Changing a nanobody against Stage 0 sporulation protein M

The target is Stage 0 sporulation protein M from Bacillaceae, or possibly one domain of it: MWKEFLSSIGIGSVKVDTVLEKGQFTIGEVIEGKVVITGGKVPISIQSIMLQLVYQLEEVRDDSDFSSHEKEMDRLLMNIDREILPGETQNFPFEITLRKNHPVTEDNKQTFLRTTVIIPQSVDATDQDEIIIKG

The starting binder is a nanobody of 113 residues: DVQLVESGGGLVQPGGSLRLSCAASESLASLGRMAWYRQGPGEQRELVAVILSKGYTHYADSVKGRFTISRDNAKNMVYLLMSNLRPEDTAVYYCNRRRRDPWGQGTQVTVSS

The site is rich in acidic side chains. The target's strands supply Asp17, Thr18, Gln24, Glu58, Gln110, Asp127, Asp129, Glu130, Ile132 and Lys134, while its loops supply Leu20 to Gly23, Thr105 to Asn108, and Ile131. Numbering runs sequentially along each chain and follows no antibody scheme.

Every structure and every verdict on binding here is computed, not measured. Each mutant is built on the running best and compared with it. At first that is the starting nanobody, which the modelling cannot place on the target with confidence.

The first mutant is K54L+Y56Q, which removes a positive charge and an aromatic ring from the binder's CDR2. Neither Lys54 nor Tyr56 has known contacts. Here's the takeaway for K54L+Y56Q: predicted binding deteriorates. The pose stays uncertain, and the two effects cannot be separated.

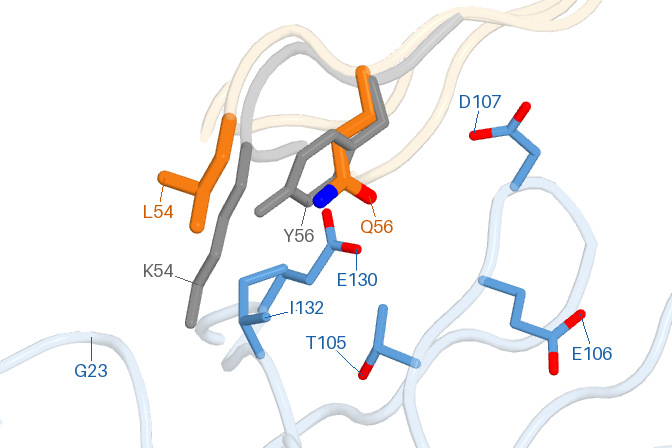
K54L+Y56Q near the target's Gly23, Asp107, Glu130 and Ile132, with the old binder laid onto the new pose, old side chains in gray, new ones in orange and target residues in blue. Throughout, dashed lines are the polar contacts of just the one model drawn; the text goes by what most predictions agree on, which may be fewer bonds.

Y56R+R100G puts a positive charge into CDR2 and takes one out of CDR3, again at positions with no established partners. Introduced into the running best, the pair produces a predicted loss in binding. No dependable structure emerges to show which change matters.

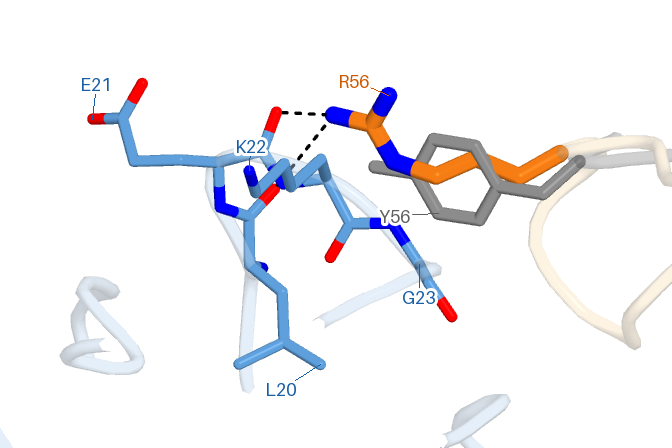
Y56R beside the target's Leu20, Glu21, Lys22 and Gly23.

R33I replaces the binder's long, charged Arg33 in CDR1, whose contacts are unknown, with a branched hydrocarbon. With R33I, the binder likely ranks below the running best. Isoleucine may be a poor match for so polar a site, though the placement is too doubtful to tell.

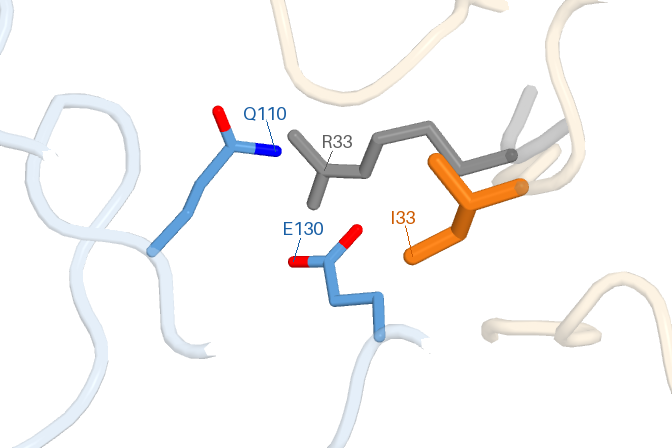
R33I near the target's Gln110 and Glu130.

R33Y tries a ring with a hydroxyl in place of the same arginine. The takeaway is that modelled binding deteriorates. Tyrosine can both pack and hydrogen bond, but there is no trustworthy pose in which to check either.

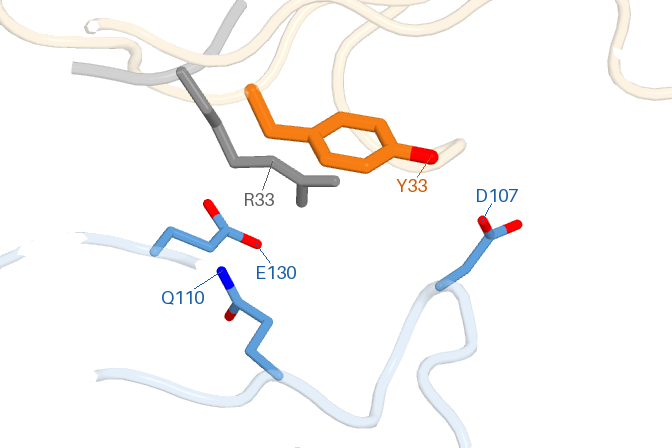
R33Y near the target's Asp107, Gln110 and Glu130.

R100K keeps the charge of Arg100 in CDR3, still without assigned contacts, but trades its flat guanidinium group for an amine. This produces a loss in computed binding. The docking remains unresolved and offers no explanation.

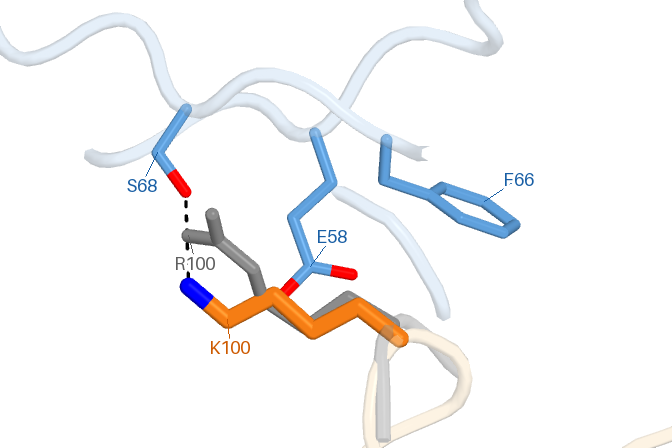
R100K near the target's Glu58, Phe66 and Ser68.

Y56I swaps the unplaced Tyr56 of CDR2 for a smaller, purely hydrophobic residue. The binder likely ranks below the running best. Its position is still unclear, so it is only a guess that the broad face of the ring is missed.

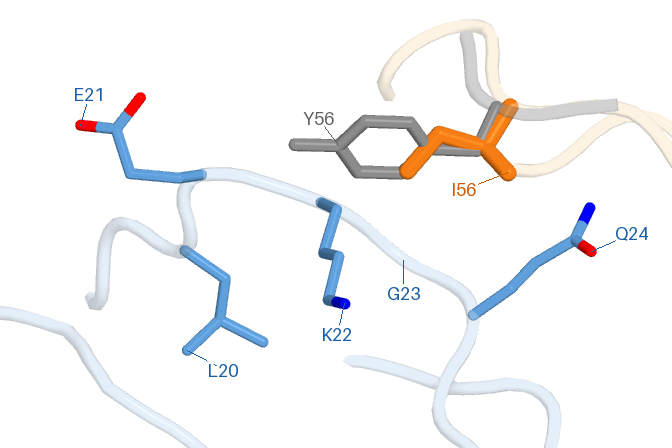
Y56I beside the target's Leu20 to Gln24.

L52N makes the binder's Leu52, another CDR2 residue with no known partner, polar at about the same size. Here the takeaway is weaker predicted binding. The mutant has no reliable pose, but the result could reflect a need for hydrophobic surface here.

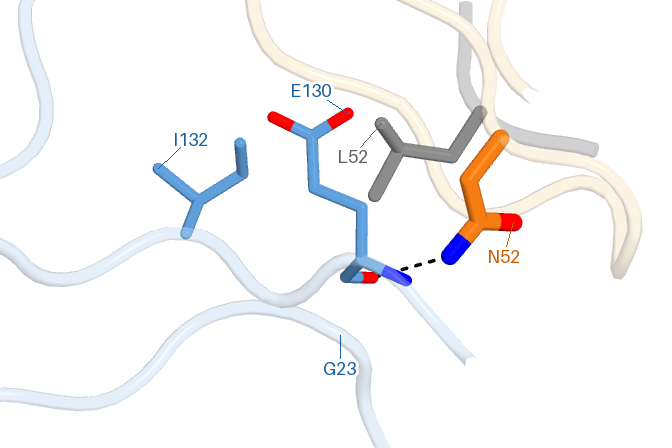
L52N near the target's Gly23, Glu130 and Ile132.

R33N gives CDR1 a short, neutral amide in place of the unanchored arginine. In the running best, it produces an expected loss in binding. With no clear contacts to inspect, we can say only that being small and polar is not enough in this background.

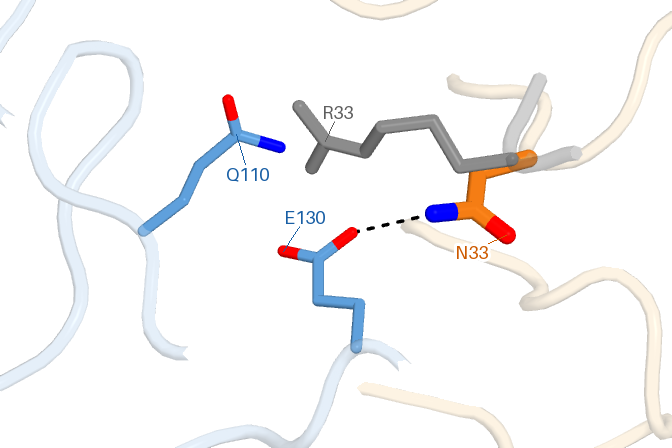
R33N near the target's Gln110 and Glu130.

Y56S keeps a hydroxyl at the binder's position 56, whose partners are still undefined, and drops the ring. With Y56S, the binder likely falls below the running best. The pose is again ambiguous, but a hydroxyl alone does not seem to stand in for tyrosine.

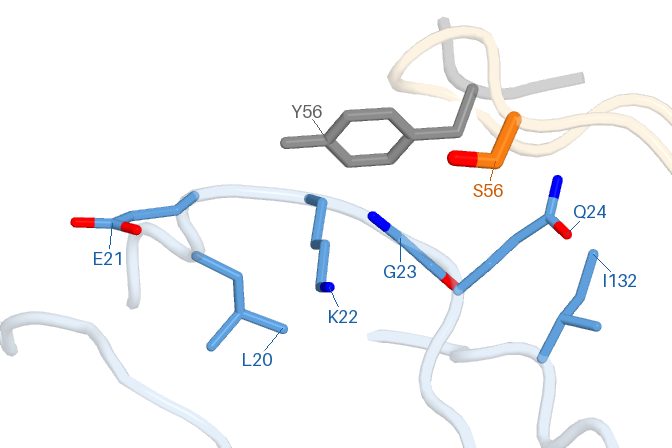
Y56S beside the target's Leu20 to Gln24 and Ile132.

Y56M offers a long, flexible hydrophobic chain in place of the same tyrosine. The takeaway for Y56M is that computed binding declines. No firm placement appears, though the result again fits a preference for a ring.

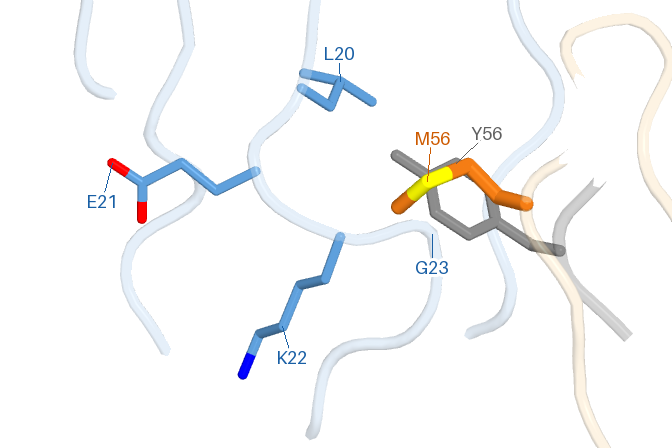
Y56M beside the target's Leu20, Glu21, Lys22 and Gly23.

K54R preserves the charge of Lys54 in CDR2, as yet without a known partner, and enlarges its tip. Introduced into the running best, it produces a predicted drop in binding. The model is too uncertain to say why.

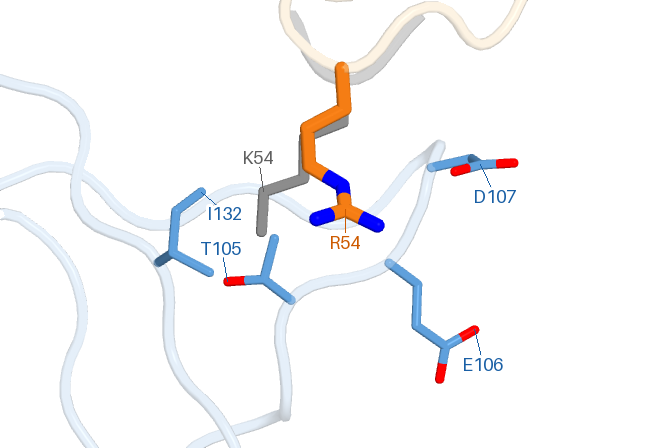
K54R near the target's Thr105, Glu106, Asp107 and Ile132, with the old binder laid onto the new pose.

Y56R now comes by itself, exchanging the unplaced CDR2 ring for a positive charge. The binder likely ranks below the running best and still has no settled pose. Even on an acidic site, then, an added positive charge need not help.

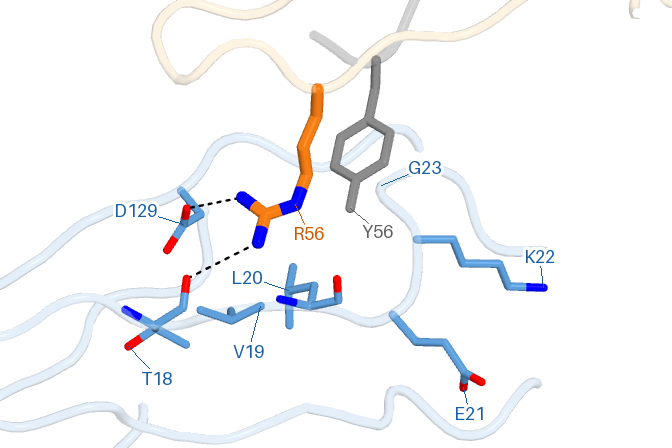
Y56R beside the target's Thr18 to Gly23 and Asp129.

H58D puts a negative charge in CDR2, where the binder's His58 has no established contacts. Here's the takeaway for H58D: predicted binding improves, and this mutant becomes the running best. The nanobody now has a credible pose, with Asp58 packing against the target's Ile132 and forming a salt bridge with Lys134. Pairing with a basic residue amid so many acidic ones plausibly helps fix the binder's orientation.

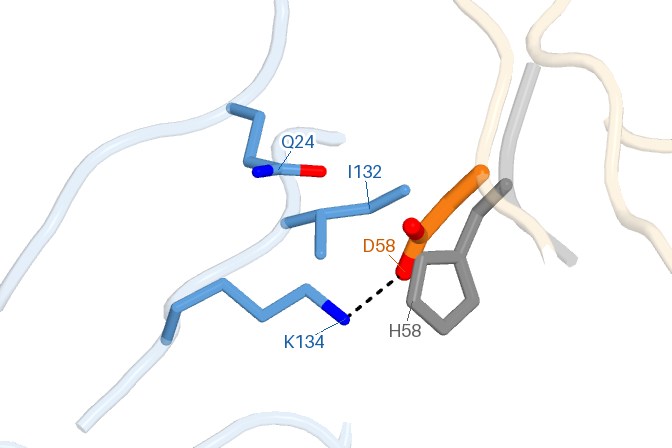
H58D with the target's Gln24, Ile132 and Lys134.

R100I makes a CDR3 position hydrophobic. In the running best, Arg100 lies against the target's Glu58 and Phe66 and forms a salt bridge with Glu58. The change produces no net shift in predicted binding and is not kept. Ile100 touches both residues without the salt bridge, so that charge pair may add little, or hydrophobic packing may make up for it.

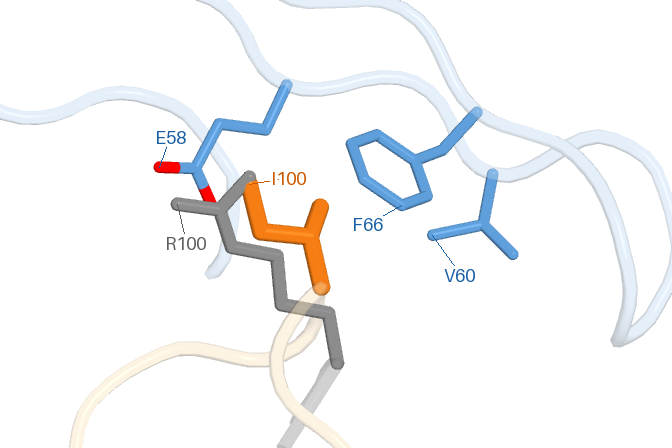
R100I with the target's Glu58, Val60 and Phe66.

R100V replaces the same arginine, and its bridge to Glu58, with a still smaller branched residue. The binder likely ranks alongside the running best, which stays in place. Val100 also rests on the target's Glu58 and Phe66, suggesting that this position is tolerant once Asp58 is present.

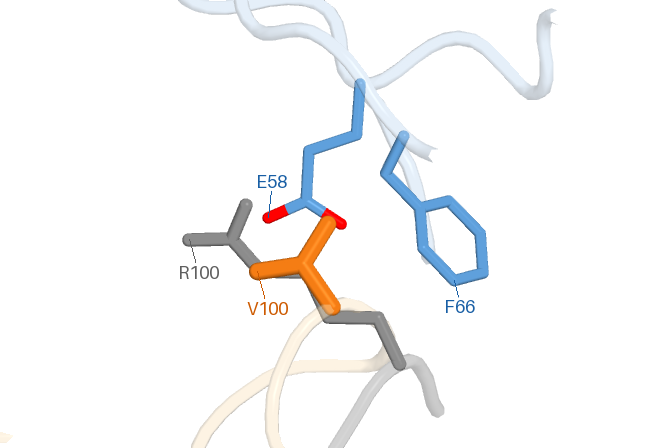
R100V with the target's Glu58 and Phe66.

R33T shortens the binder's Arg33 in CDR1, which now forms a salt bridge with the target's Glu130. The takeaway is that predicted binding improves greatly, and R33T joins H58D in the running best. Thr33 packs against Glu130 and hydrogen bonds to it. Meanwhile the binder's Arg98 gains salt bridges to Asp107 and Glu130 and contact with Gln110, while Arg100 leaves Phe66.

A reasonable inference is that threonine keeps hold of Glu130 while making room for Arg98. Isoleucine, tyrosine and asparagine were all tried here before H58D, so their poorer predictions could reflect either the side chain or the background.

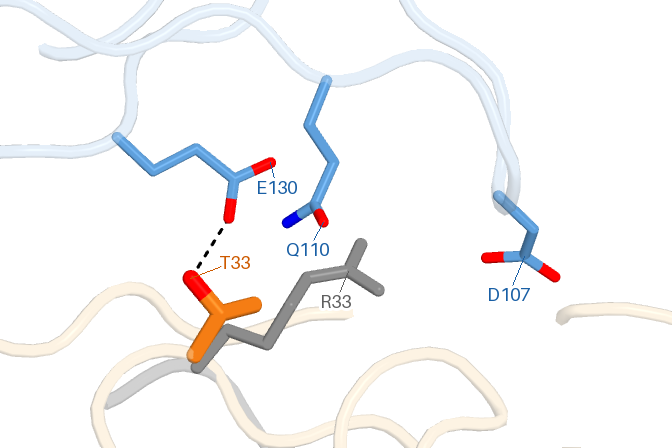
R33T with the target's Asp107, Gln110 and Glu130.

Y56R+R98Y moves a charge from CDR3 to CDR2 and a ring the other way. The binder's Tyr56 lies against the target's Gly23, Gln24 and Ile132 and hydrogen bonds to Gln24, while Arg98 bridges Asp107 and Glu130 and touches Gln110. Introduced into the running best, the pair produces a large loss in predicted binding and is dropped. The binder can no longer be placed reliably. Losing the Arg98 salt bridges is a plausible cause, but Y56R alone was unfavorable earlier, so the blame cannot be assigned.

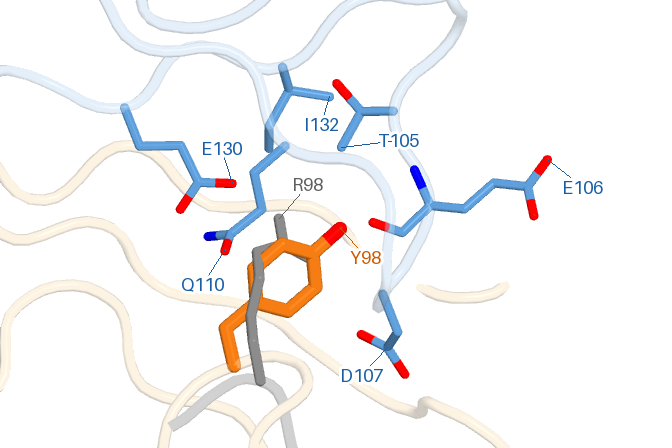
R98Y near the target's Asp107, Gln110 and Glu130, with the mutant laid onto the earlier design's pose.

Y56F+D101S removes a hydroxyl from CDR2 and a negative charge from CDR3. The binder's Tyr56 has the same contacts with Gly23, Gln24 and Ile132, and Asp101 makes no consistent contact with the target. With Y56F+D101S, the binder likely ranks far above the running best, and both changes are kept.

Phe56 lies along the target's Glu21, Lys22 and Gly23, while Ser101 also has no regular partner. Elsewhere in the binder, Leu52 gains contact with Gly23, Arg98 packs against Asp107, and Arg100 hydrogen bonds to the Asp107 backbone. The ring may settle better on the loop without its hydroxyl, and removing Asp101 may ease repulsion from the acidic surface. Neither change was tried alone, so the credit belongs to the pair.

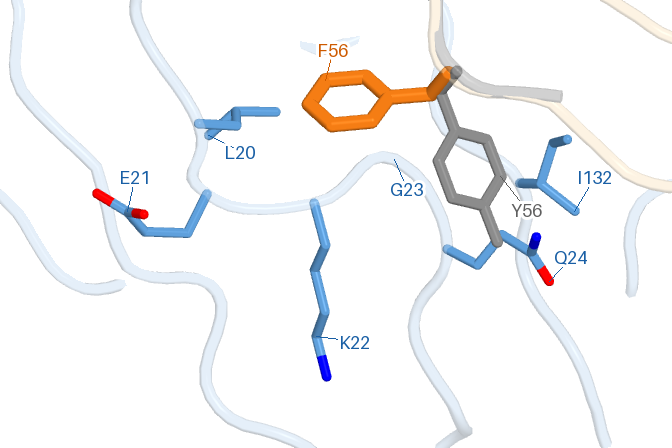
Y56F with the target's Leu20 to Gln24 and Ile132.

The best design overall carries R33T+Y56F+H58D+D101S. It has a confidently modelled interface and is predicted to bind far better than the start.

Its sequence is: DVQLVESGGGLVQPGGSLRLSCAASESLASLGTMAWYRQGPGEQRELVAVILSKGFTDYADSVKGRFTISRDNAKNMVYLLMSNLRPEDTAVYYCNRRRRSPWGQGTQVTVSS

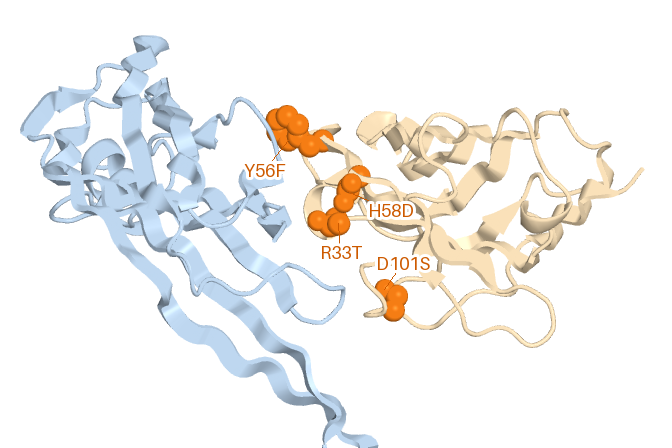
The whole final complex, with the target in pale blue, the binder in pale orange and the side chains that differ from the start as orange spheres.

Against this target, the predictions favor charges placed to meet specific partners. In CDR2, Lys54 forms salt bridges with the target's Asp17, Asp127 and Asp129 and hydrogen bonds to the Thr18 backbone, while Asp58 pairs with Lys134. In CDR3, Arg98 bridges Asp107 and Glu130, and Arg99 also pairs with Asp107. Arg100 reaches Glu58, Asp107 and Gln110, though isoleucine and valine did about as well in an earlier background.

Around those charges, the models favor a small threonine at binder position 33 to hydrogen bond with Glu130, a hydrophobic Leu52 against Gly23, Glu130 and Ile132, and an aromatic ring at 56 along the Glu21 to Gly23 loop. Phenylalanine there does best, in combination with a neutral Ser101. The binder's Thr57 backbone and framework Tyr37, neither of them varied, add hydrogen bonds to the target's Gln24 and Asp107 respectively.

The predictions argue against non-aromatic residues at 56, asparagine at 52, replacing Lys54 even with arginine, and giving up Arg98 together with the ring at 56. Most of those warnings come from mutants without a reliable pose, so their structural reasons remain tentative.